User: The target is globin C, coelomic-like, from Limulus polyphemus, or possibly one domain of it: MGGLLSFFWSGESPDIDIPDEGSGLTPREKQNIRKTWAIVQKNVKENGVELFIRFFDAHPDYIKLFKPLANIPRDQLRSSKRLEAHALSVMYAITSLVDSLDDVECLKELLLKTAHNHAHRGVQGEQFDHLTIIILKFLRDGLGSSFTPPVGEAWEKAFNVMNEIIKQGLKEHAVEK

The starting minibinder is: DEEEIEAVYRRNLDALLARFLAAADDGDGDGDDAETALDALLYFLSHYFDPDNPIYRSYYRRIERYVRR

Modelled complex:
Amino acid sequence: MGGLLSFFWSGESPDIDIPDEGSGLTPREKQNIRKTWAIVQKNVKENGVELFIRFFDAHPDYIKLFKPLANIPRDQLRSSKRLEAHALSVMYAITSLVDSLDDVECLKELLLKTAHNHAHRGVQGEQFDHLTIIILKFLRDGLGSSFTPPVGEAWEKAFNVMNEIIKQGLKEHAVEK
Amino acid sequence: DEEEIEAVYRRNLDALLARFLAAADDGDGDGDDAETALDALLYFLSHYFDPDNPIYRSYYRRIERYVRR
Repeated sequence: MGGLLSFFWSGESPDIDIPDEGSGLTPREKQNIRKTWAIVQKNVKENGVELFIRFFDAHPDYIKLFKPLANIPRDQLRSSKRLEAHALSVMYAITSLVDSLDDVECLKELLLKTAHNHAHRGVQGEQFDHLTIIILKFLRDGLGSSFTPPVGEAWEKAFNVMNEIIKQGLKEHAVEK
Repeated sequence: DEEEIEAVYRRNLDALLARFLAAADDGDGDGDDAETALDALLYFLSHYFDPDNPIYRSYYRRIERYVRR
């Protein structure tokens, strides 16, 4: 009796910590991801540019995978309109993945399409793993006190699921040729 | 399925188009912001669609007068 009444006064859904079968993410984890991504979206172009500057500083050879950017000198890269447009487009693609967290079938299809498009450019699972490390640190640095341990765990779990699907898509493309 | 994926991509394209139109209509906004949003939209179209795809053509028609002058 008291436990049931206590539950109703919590103000939280009884399902908030029950993992979704398809993704393994709980509704609380998805809330944490959406809330913190909304903060990033307030300055989406600038945050996207910073993310890619960090990525290319950590992995200088990866810029060659982005042919429109490959010949831009590093000291001109941050202000490059080509980088700004590329970064903005990618940030909206990430927003679509975040918005699809409740639709695992759609999320999987988006990720498989992403894998197939990048396989044609010679991108491998390793580049996505390295990007995840950069994104997680970018989020920690940029969100400050909002990047609590539960938030970090939610993002890490989400990226692990997404990268597993991407790697499966890259593997399927390589088998086909 | 393809219909669900296309709906997600249209939302992205609509968001980029709305960002472009807002920057262009501001009047005091940086012309670079409008140009950046337009280029991001064109990049997204080119990355996910062939030029003969109906979605590509639909969005390109809506912006083509801004792409080259």

Where do they meet?

Advisor: The binder's first helix lies against the target's Leu88, Tyr92, Ser96, Glu109 and Leu110. Its second runs from the target's Glu84 past Ala93 to Asn117 and Arg121, and an acidic loop between the helices meets the target's Lys45 and Lys81. Every structure and outcome here is a prediction, and no binding has been measured.

User: What happens if the binder has glutamate 35 changed to leucine and alanine 37 to serine?

Advisor: Computed binding goes down. Originally, Glu35 has no steady partner and Ala37 only grazes the target's Leu88. The variant cannot be placed with confidence, and such sparse contacts don't explain the loss.

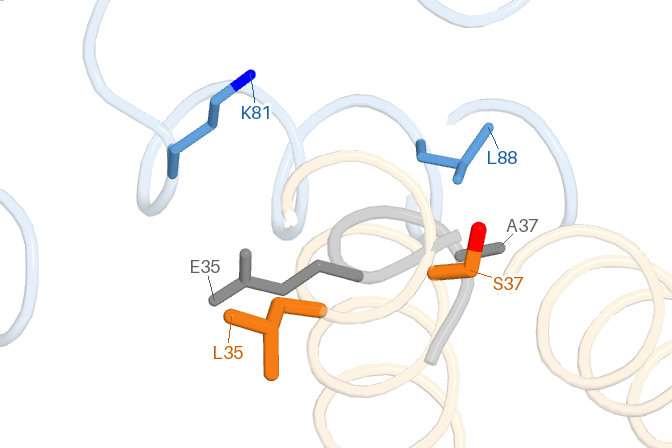
Glutamate 35 to leucine and alanine 37 to serine near the target's Lys81 and Leu88, with old side chains gray, new ones orange and target residues blue. In every panel, a dashed line is a polar contact in that particular model; a bond that most other predictions lack is treated as absent in the text.

User: How about arginine 19 to glutamine, with aspartate 33 to glutamate?

Advisor: This is inferior by the score to the starting design. Arg19 rests on the target's Leu88, and Asp33 forms a salt bridge with its Lys45. Shortening one and lengthening the other may spoil those fits, but the new pose is too uncertain to tell.

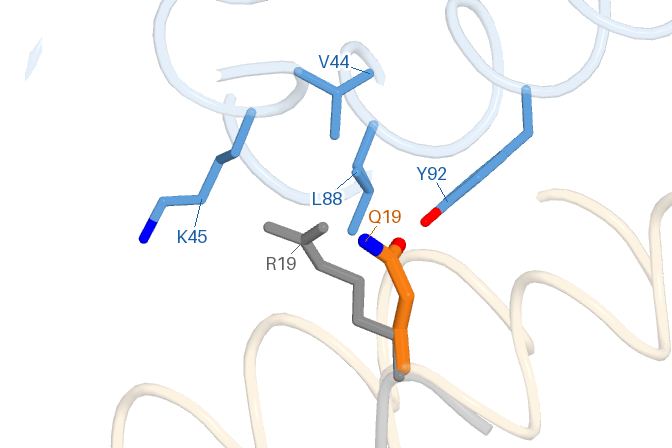
Arginine 19 to glutamine, overlaid on the earlier pose, with the target's Leu88 and Tyr92.

User: And isoleucine 5 to methionine, arginine 19 to glutamine and phenylalanine 44 to leucine?

Advisor: The variant is predicted to bind more weakly, again without a reliable pose. All three original side chains lie against the target: Ile5 on Glu109 and Leu110, Arg19 on Leu88, and Phe44 on Ala93. Any of these fits could be disturbed.

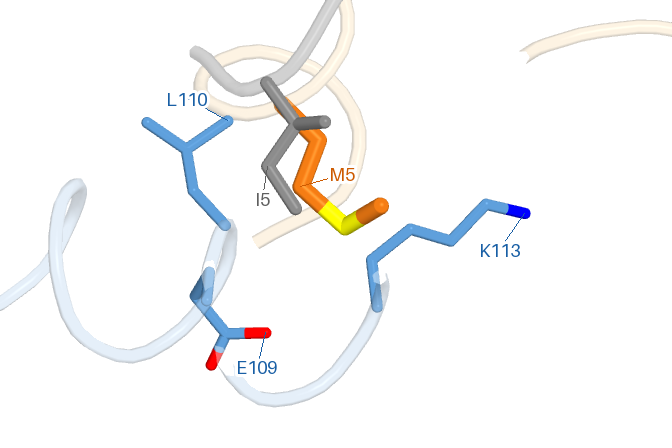
Isoleucine 5 to methionine, overlaid on the earlier pose, with the target's Glu109, Leu110 and Lys113.

User: What about arginine 19 to lysine, glutamate 35 to lysine and threonine 36 to aspartate?

Advisor: These are expected to hurt. Thr36 touches and hydrogen-bonds to the target's Glu84, so an aspartate there would bring two negative charges together. That is only a possible cause, since the pose is unresolved and two other residues change.

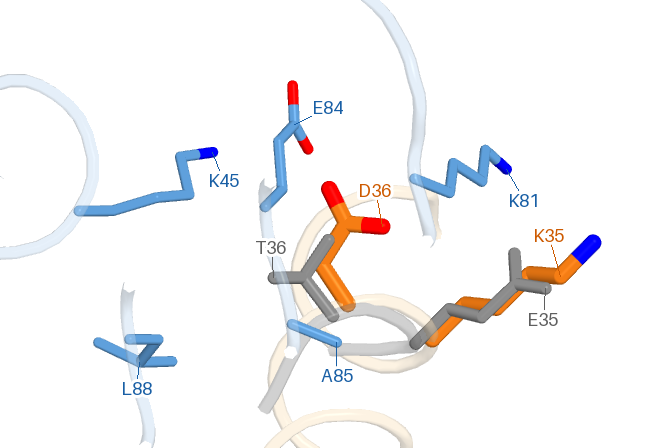
Threonine 36 to aspartate and glutamate 35 to lysine, overlaid on the earlier pose, with the target's Lys81 and Glu84.

User: Suppose aspartate 33 goes to glutamate and alanine 37 to glycine?

Advisor: The pair is predicted to destabilize the complex, and no dependable pose emerges. Glutamate might misalign the salt bridge to the target's Lys45, or glycine might loosen the binder's second helix.

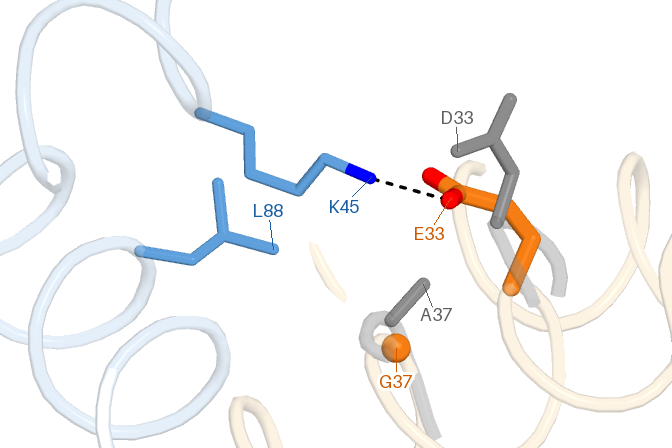
Aspartate 33 to glutamate and alanine 37 to glycine, with the target's Lys45 and Leu88.

User: Alanine 40 to valine, together with phenylalanine 44 to leucine?

Advisor: Computed binding falls, so the starting design remains the best design so far. Ala40 nestles among the target's Ala85, Leu88 and Ser89, where a branched side chain may not fit. Leucine also removes the ring lying on the target's Ala93. With the placement uncertain, both explanations are tentative.

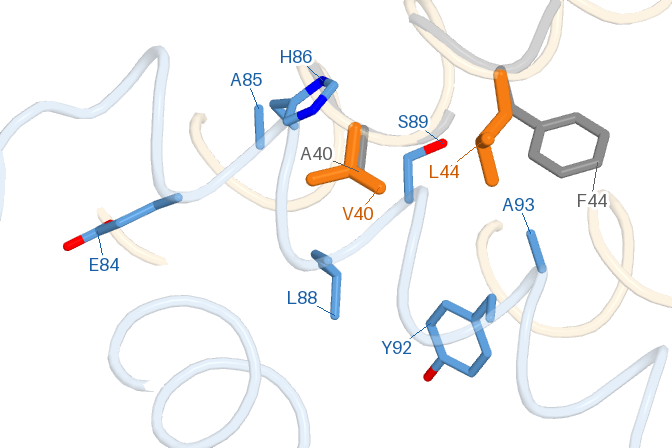
Alanine 40 to valine and phenylalanine 44 to leucine, overlaid on the earlier pose, with the target's Ala85, Leu88, Ser89 and Ala93.

User: What do isoleucine 5 to valine and histidine 47 to glutamate do?

Advisor: This design is predicted to bind far more tightly, and both edits carry forward. Val5 keeps the contacts with the target's Glu109 and Leu110. Where His47 hydrogen-bonds to the target's Arg121, Glu47 forms a salt bridge, plus a backbone hydrogen bond with its Asn117. The binder's Phe44 also gains contact with the target's Ser89 and Tyr92, though Thr36 loses its bond to the target's Glu84. The charge pair is a plausible source of the gain, but neither edit is tested alone.

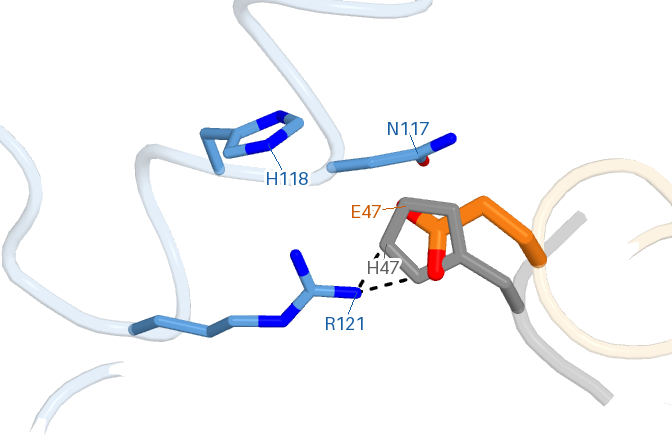
Histidine 47 to glutamate, with the target's Asn117, His118 and Arg121.

User: From there, valine 8 to leucine and glutamate 47 to threonine?

Advisor: Computed binding drops sharply, and both are discarded. Val8 sits on the target's Ser96 and Leu110, whereas the longer leucine leaves them for Cys106. Thr47 retains the backbone bond with the target's Asn117 but has no charge to pair with its Arg121. Either loss could matter.

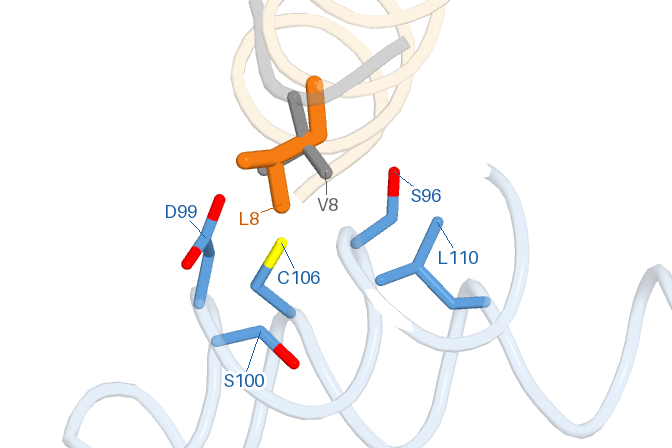
Valine 8 to leucine, with the target's Ser96, Cys106 and Leu110.

User: What about asparagine 12 to aspartate and aspartate 39 to glutamate?

Advisor: They are expected to hurt a great deal. Asp12 still hydrogen-bonds to the target's Ser96 but no longer lies on its Tyr92, perhaps because a charge suits that sheltered spot less than a neutral amide. Glu39 makes fuller contact with the target's Ala85, yet the binder's Phe44 loses its hold on the target's Ser89 and Tyr92.

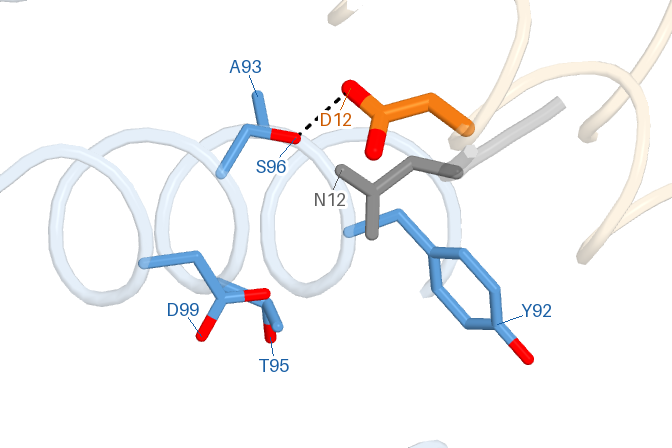
Asparagine 12 to aspartate, with the target's Tyr92, Ser96 and Asp99.

User: And alanine 37 to valine with phenylalanine 44 to tyrosine?

Advisor: This step is superior by the score and gives the best design so far. Val37, like alanine, only brushes the target's Leu88. Tyr44 keeps the backbone bond with the target's Ser89 and the contact with Ala93, while its packing moves from Tyr92 to Ser89. The binder's Asn12 and Arg19 gain hydrogen bonds to the target's Tyr92, the former to its backbone, so the benefit may be indirect.

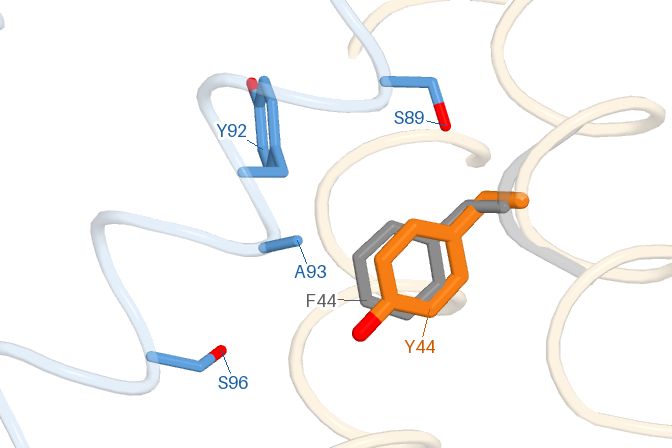
Phenylalanine 44 to tyrosine, with the target's Ser89, Tyr92 and Ala93.

User: How do glutamate 4 to lysine and tyrosine 43 to leucine fare?

Advisor: They are predicted to stabilize the complex, and both are kept. Glu4 sits near the target's like-charged Asp103, and lysine turns that repulsion into a salt bridge. Leu43 keeps tyrosine's contact with the target's His86 and adds its Ala85, a small nonpolar surface that suits leucine. Both may contribute.

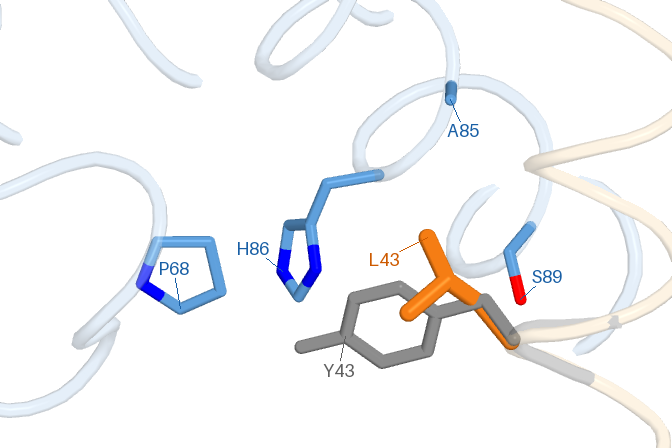
Tyrosine 43 to leucine, with the target's Ala85 and His86.

User: What of aspartate 1 to serine, glycine 27 to proline and threonine 36 to valine?

Advisor: Computed binding goes up, and all three join the best design so far. Ser1 removes a negative charge near the target's Glu105. Val36 has threonine's shape without its hydroxyl, which by now has no bond to the target's Glu84. It covers the target's Lys81 as well as Glu84 and Ala85. Pro27 makes no steady contact, though it might stiffen the loop. Their shares cannot be separated.

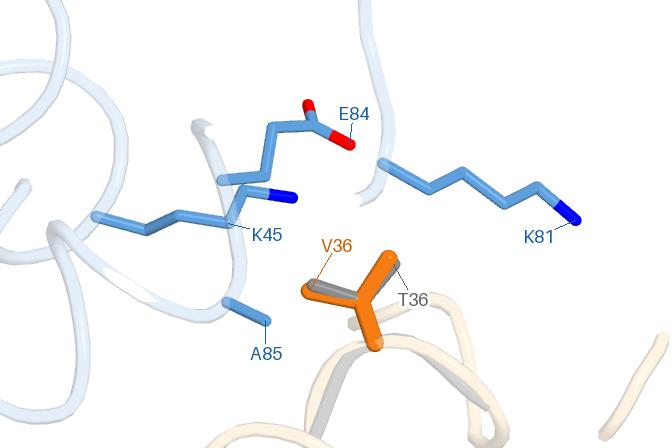
Threonine 36 to valine, with the target's Lys81, Glu84 and Ala85.

User: Arginine 11 to lysine, with tyrosine 44 back to phenylalanine?

Advisor: Predicted binding is about the same, so neither is adopted. Lys11 forms a salt bridge with the target's Asp99, where arginine has no steady partner. Phe44 regains the target's Tyr92, while the binder's Asn12 loses its bond to that residue's backbone. These shifts may offset each other.

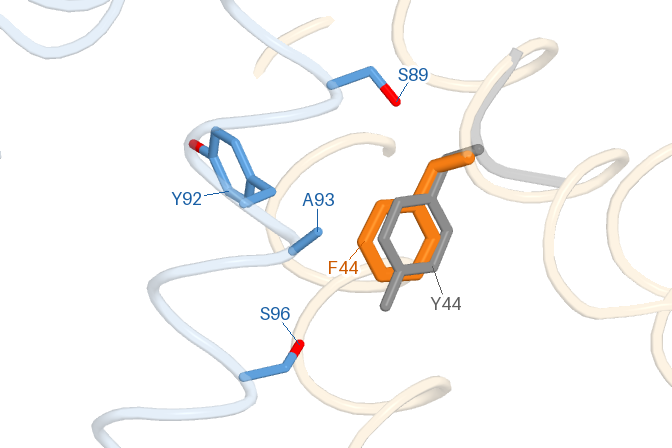
Tyrosine 44 to phenylalanine, with the target's Ser89, Tyr92 and Ala93.

User: What if arginine 11 to lysine comes with glutamate 2 to glutamine?

Advisor: The score hardly distinguishes this from the best design so far, which stays. Either residue at position 2 only skims the target's Glu109. Lys11 again reaches the target's Asp99, but Val5 slips off the target's Leu110 and Asn12 loses its bond to Ser96. An added salt bridge need not bring a net gain.

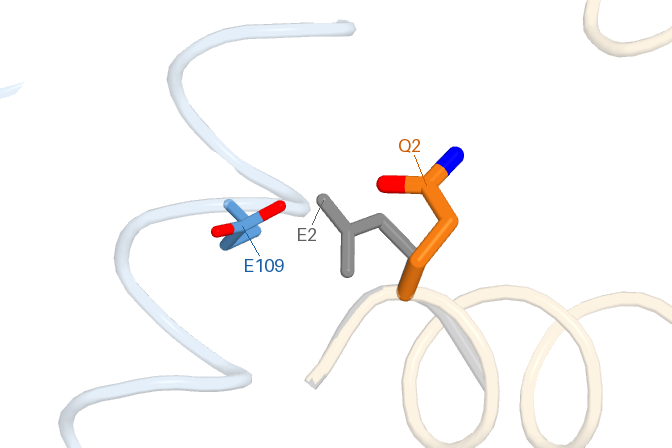
Glutamate 2 to glutamine, with the target's Glu109.

User: And glutamate 2 to glutamine with tyrosine 44 to phenylalanine?

Advisor: Computed binding holds steady, and the edits are set aside. Gln2 stays peripheral. Phe44 lies on the target's Tyr92 and Ala93, while the binder's Asn12 and Arg19 lose hydrogen bonds to that tyrosine. Either ring appears to serve at position 44, so the hydroxyl probably isn't essential.

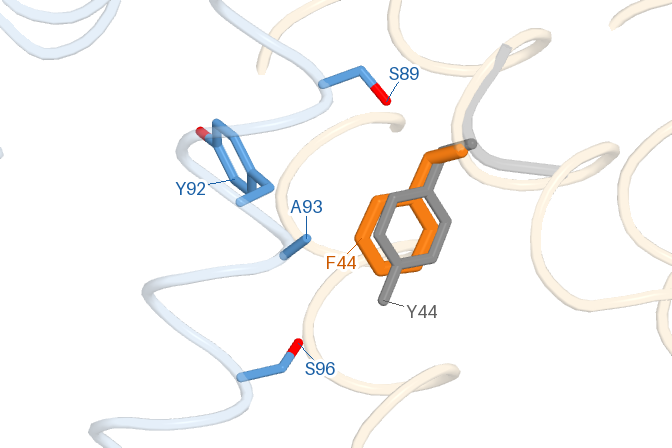
Tyrosine 44 to phenylalanine, with the target's Ser89, Tyr92 and Ala93.

User: How about glutamate 2 to glutamine and aspartate 33 to glutamine?

Advisor: No clear change in binding is predicted, and neither is kept. Gln2 has no steady contact. Asp33, by now paired with the target's Lys81, gives way to a glutamine that hydrogen-bonds to its Lys45. The binder's Asp32 takes over the bridge to Lys81, suggesting that the loop's acids can stand in for each other.

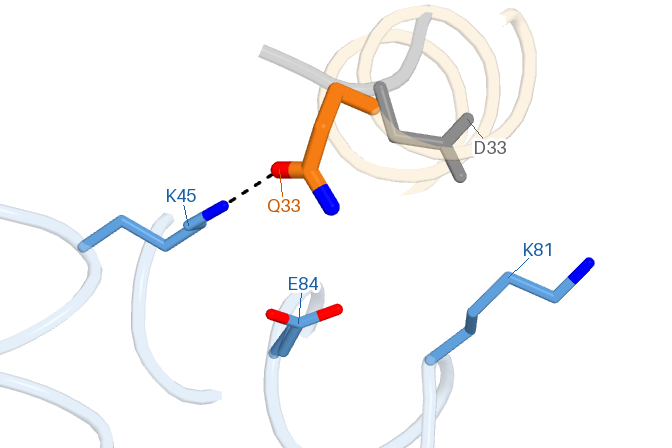
Aspartate 33 to glutamine, with the target's Lys45 and Lys81.

User: What about tyrosine 9 to serine and alanine 40 to methionine?

Advisor: The variant is predicted to bind much more weakly. Ser9 loses tyrosine's contact with the target's Leu110. Met40 keeps the target's Ala85 but exchanges Leu88 and Ser89 for Pro68. The binder shifts, and its Asp33, Glu35 and Val36 all lose the target's Lys81. Crowding at position 40 would also fit the earlier valine result, though each came with another edit.

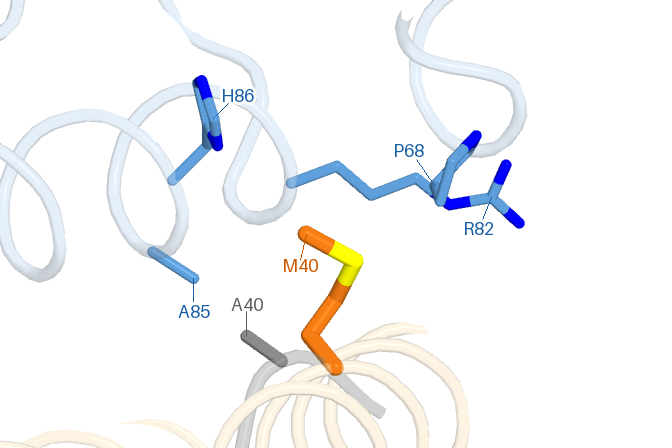
Alanine 40 to methionine, with the old binder overlaid on the new pose, near the target's Pro68 and Ala85.

User: Which design comes out on top?

Advisor: It is the one reached at the step that adds Ser1, Pro27 and Val36, which also carries Lys4, Val5, Val37, Leu43, Tyr44 and Glu47. It has a confidently modelled interface and is predicted to bind far more tightly than the start.

Its sequence is: SEEKVEAVYRRNLDALLARFLAAADDPDGDGDDAEVVLDALLLYLSEYFDPDNPIYRSYYRRIERYVRR

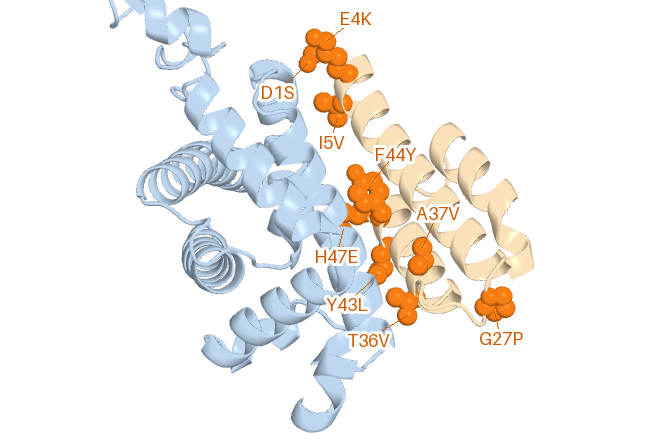
The whole final complex, with the target pale blue, the binder pale orange and side chains that differ from the start as orange spheres.

User: So what does this target want from a binder?

Advisor: The predictions favor a close-fitting, largely nonpolar middle with matched charges around it, although grouped edits leave each position's share uncertain. On the binder's first helix, Val5, Val8 and Tyr9 cover the target's Leu110, while Leu16 lies on its Leu88 and Tyr92. A neutral Asn12 hydrogen-bonds to the target's Tyr92 and Ser96. On the second helix, nonpolar Val36, small Ala40 and Leu43 surround the target's Ala85, with an aromatic ring at position 44 over its Ala93.

Around the edge, they favor a positive residue at binder position 4 for the target's Asp103, a negative one at 47 for its Arg121, and acids around 32 to 35 for its Lys81. They disfavor designs with more bulk at binder positions 8 or 40, aspartate at 12 or 36, smaller side chains at 9 or 44, or threonine in place of Glu47.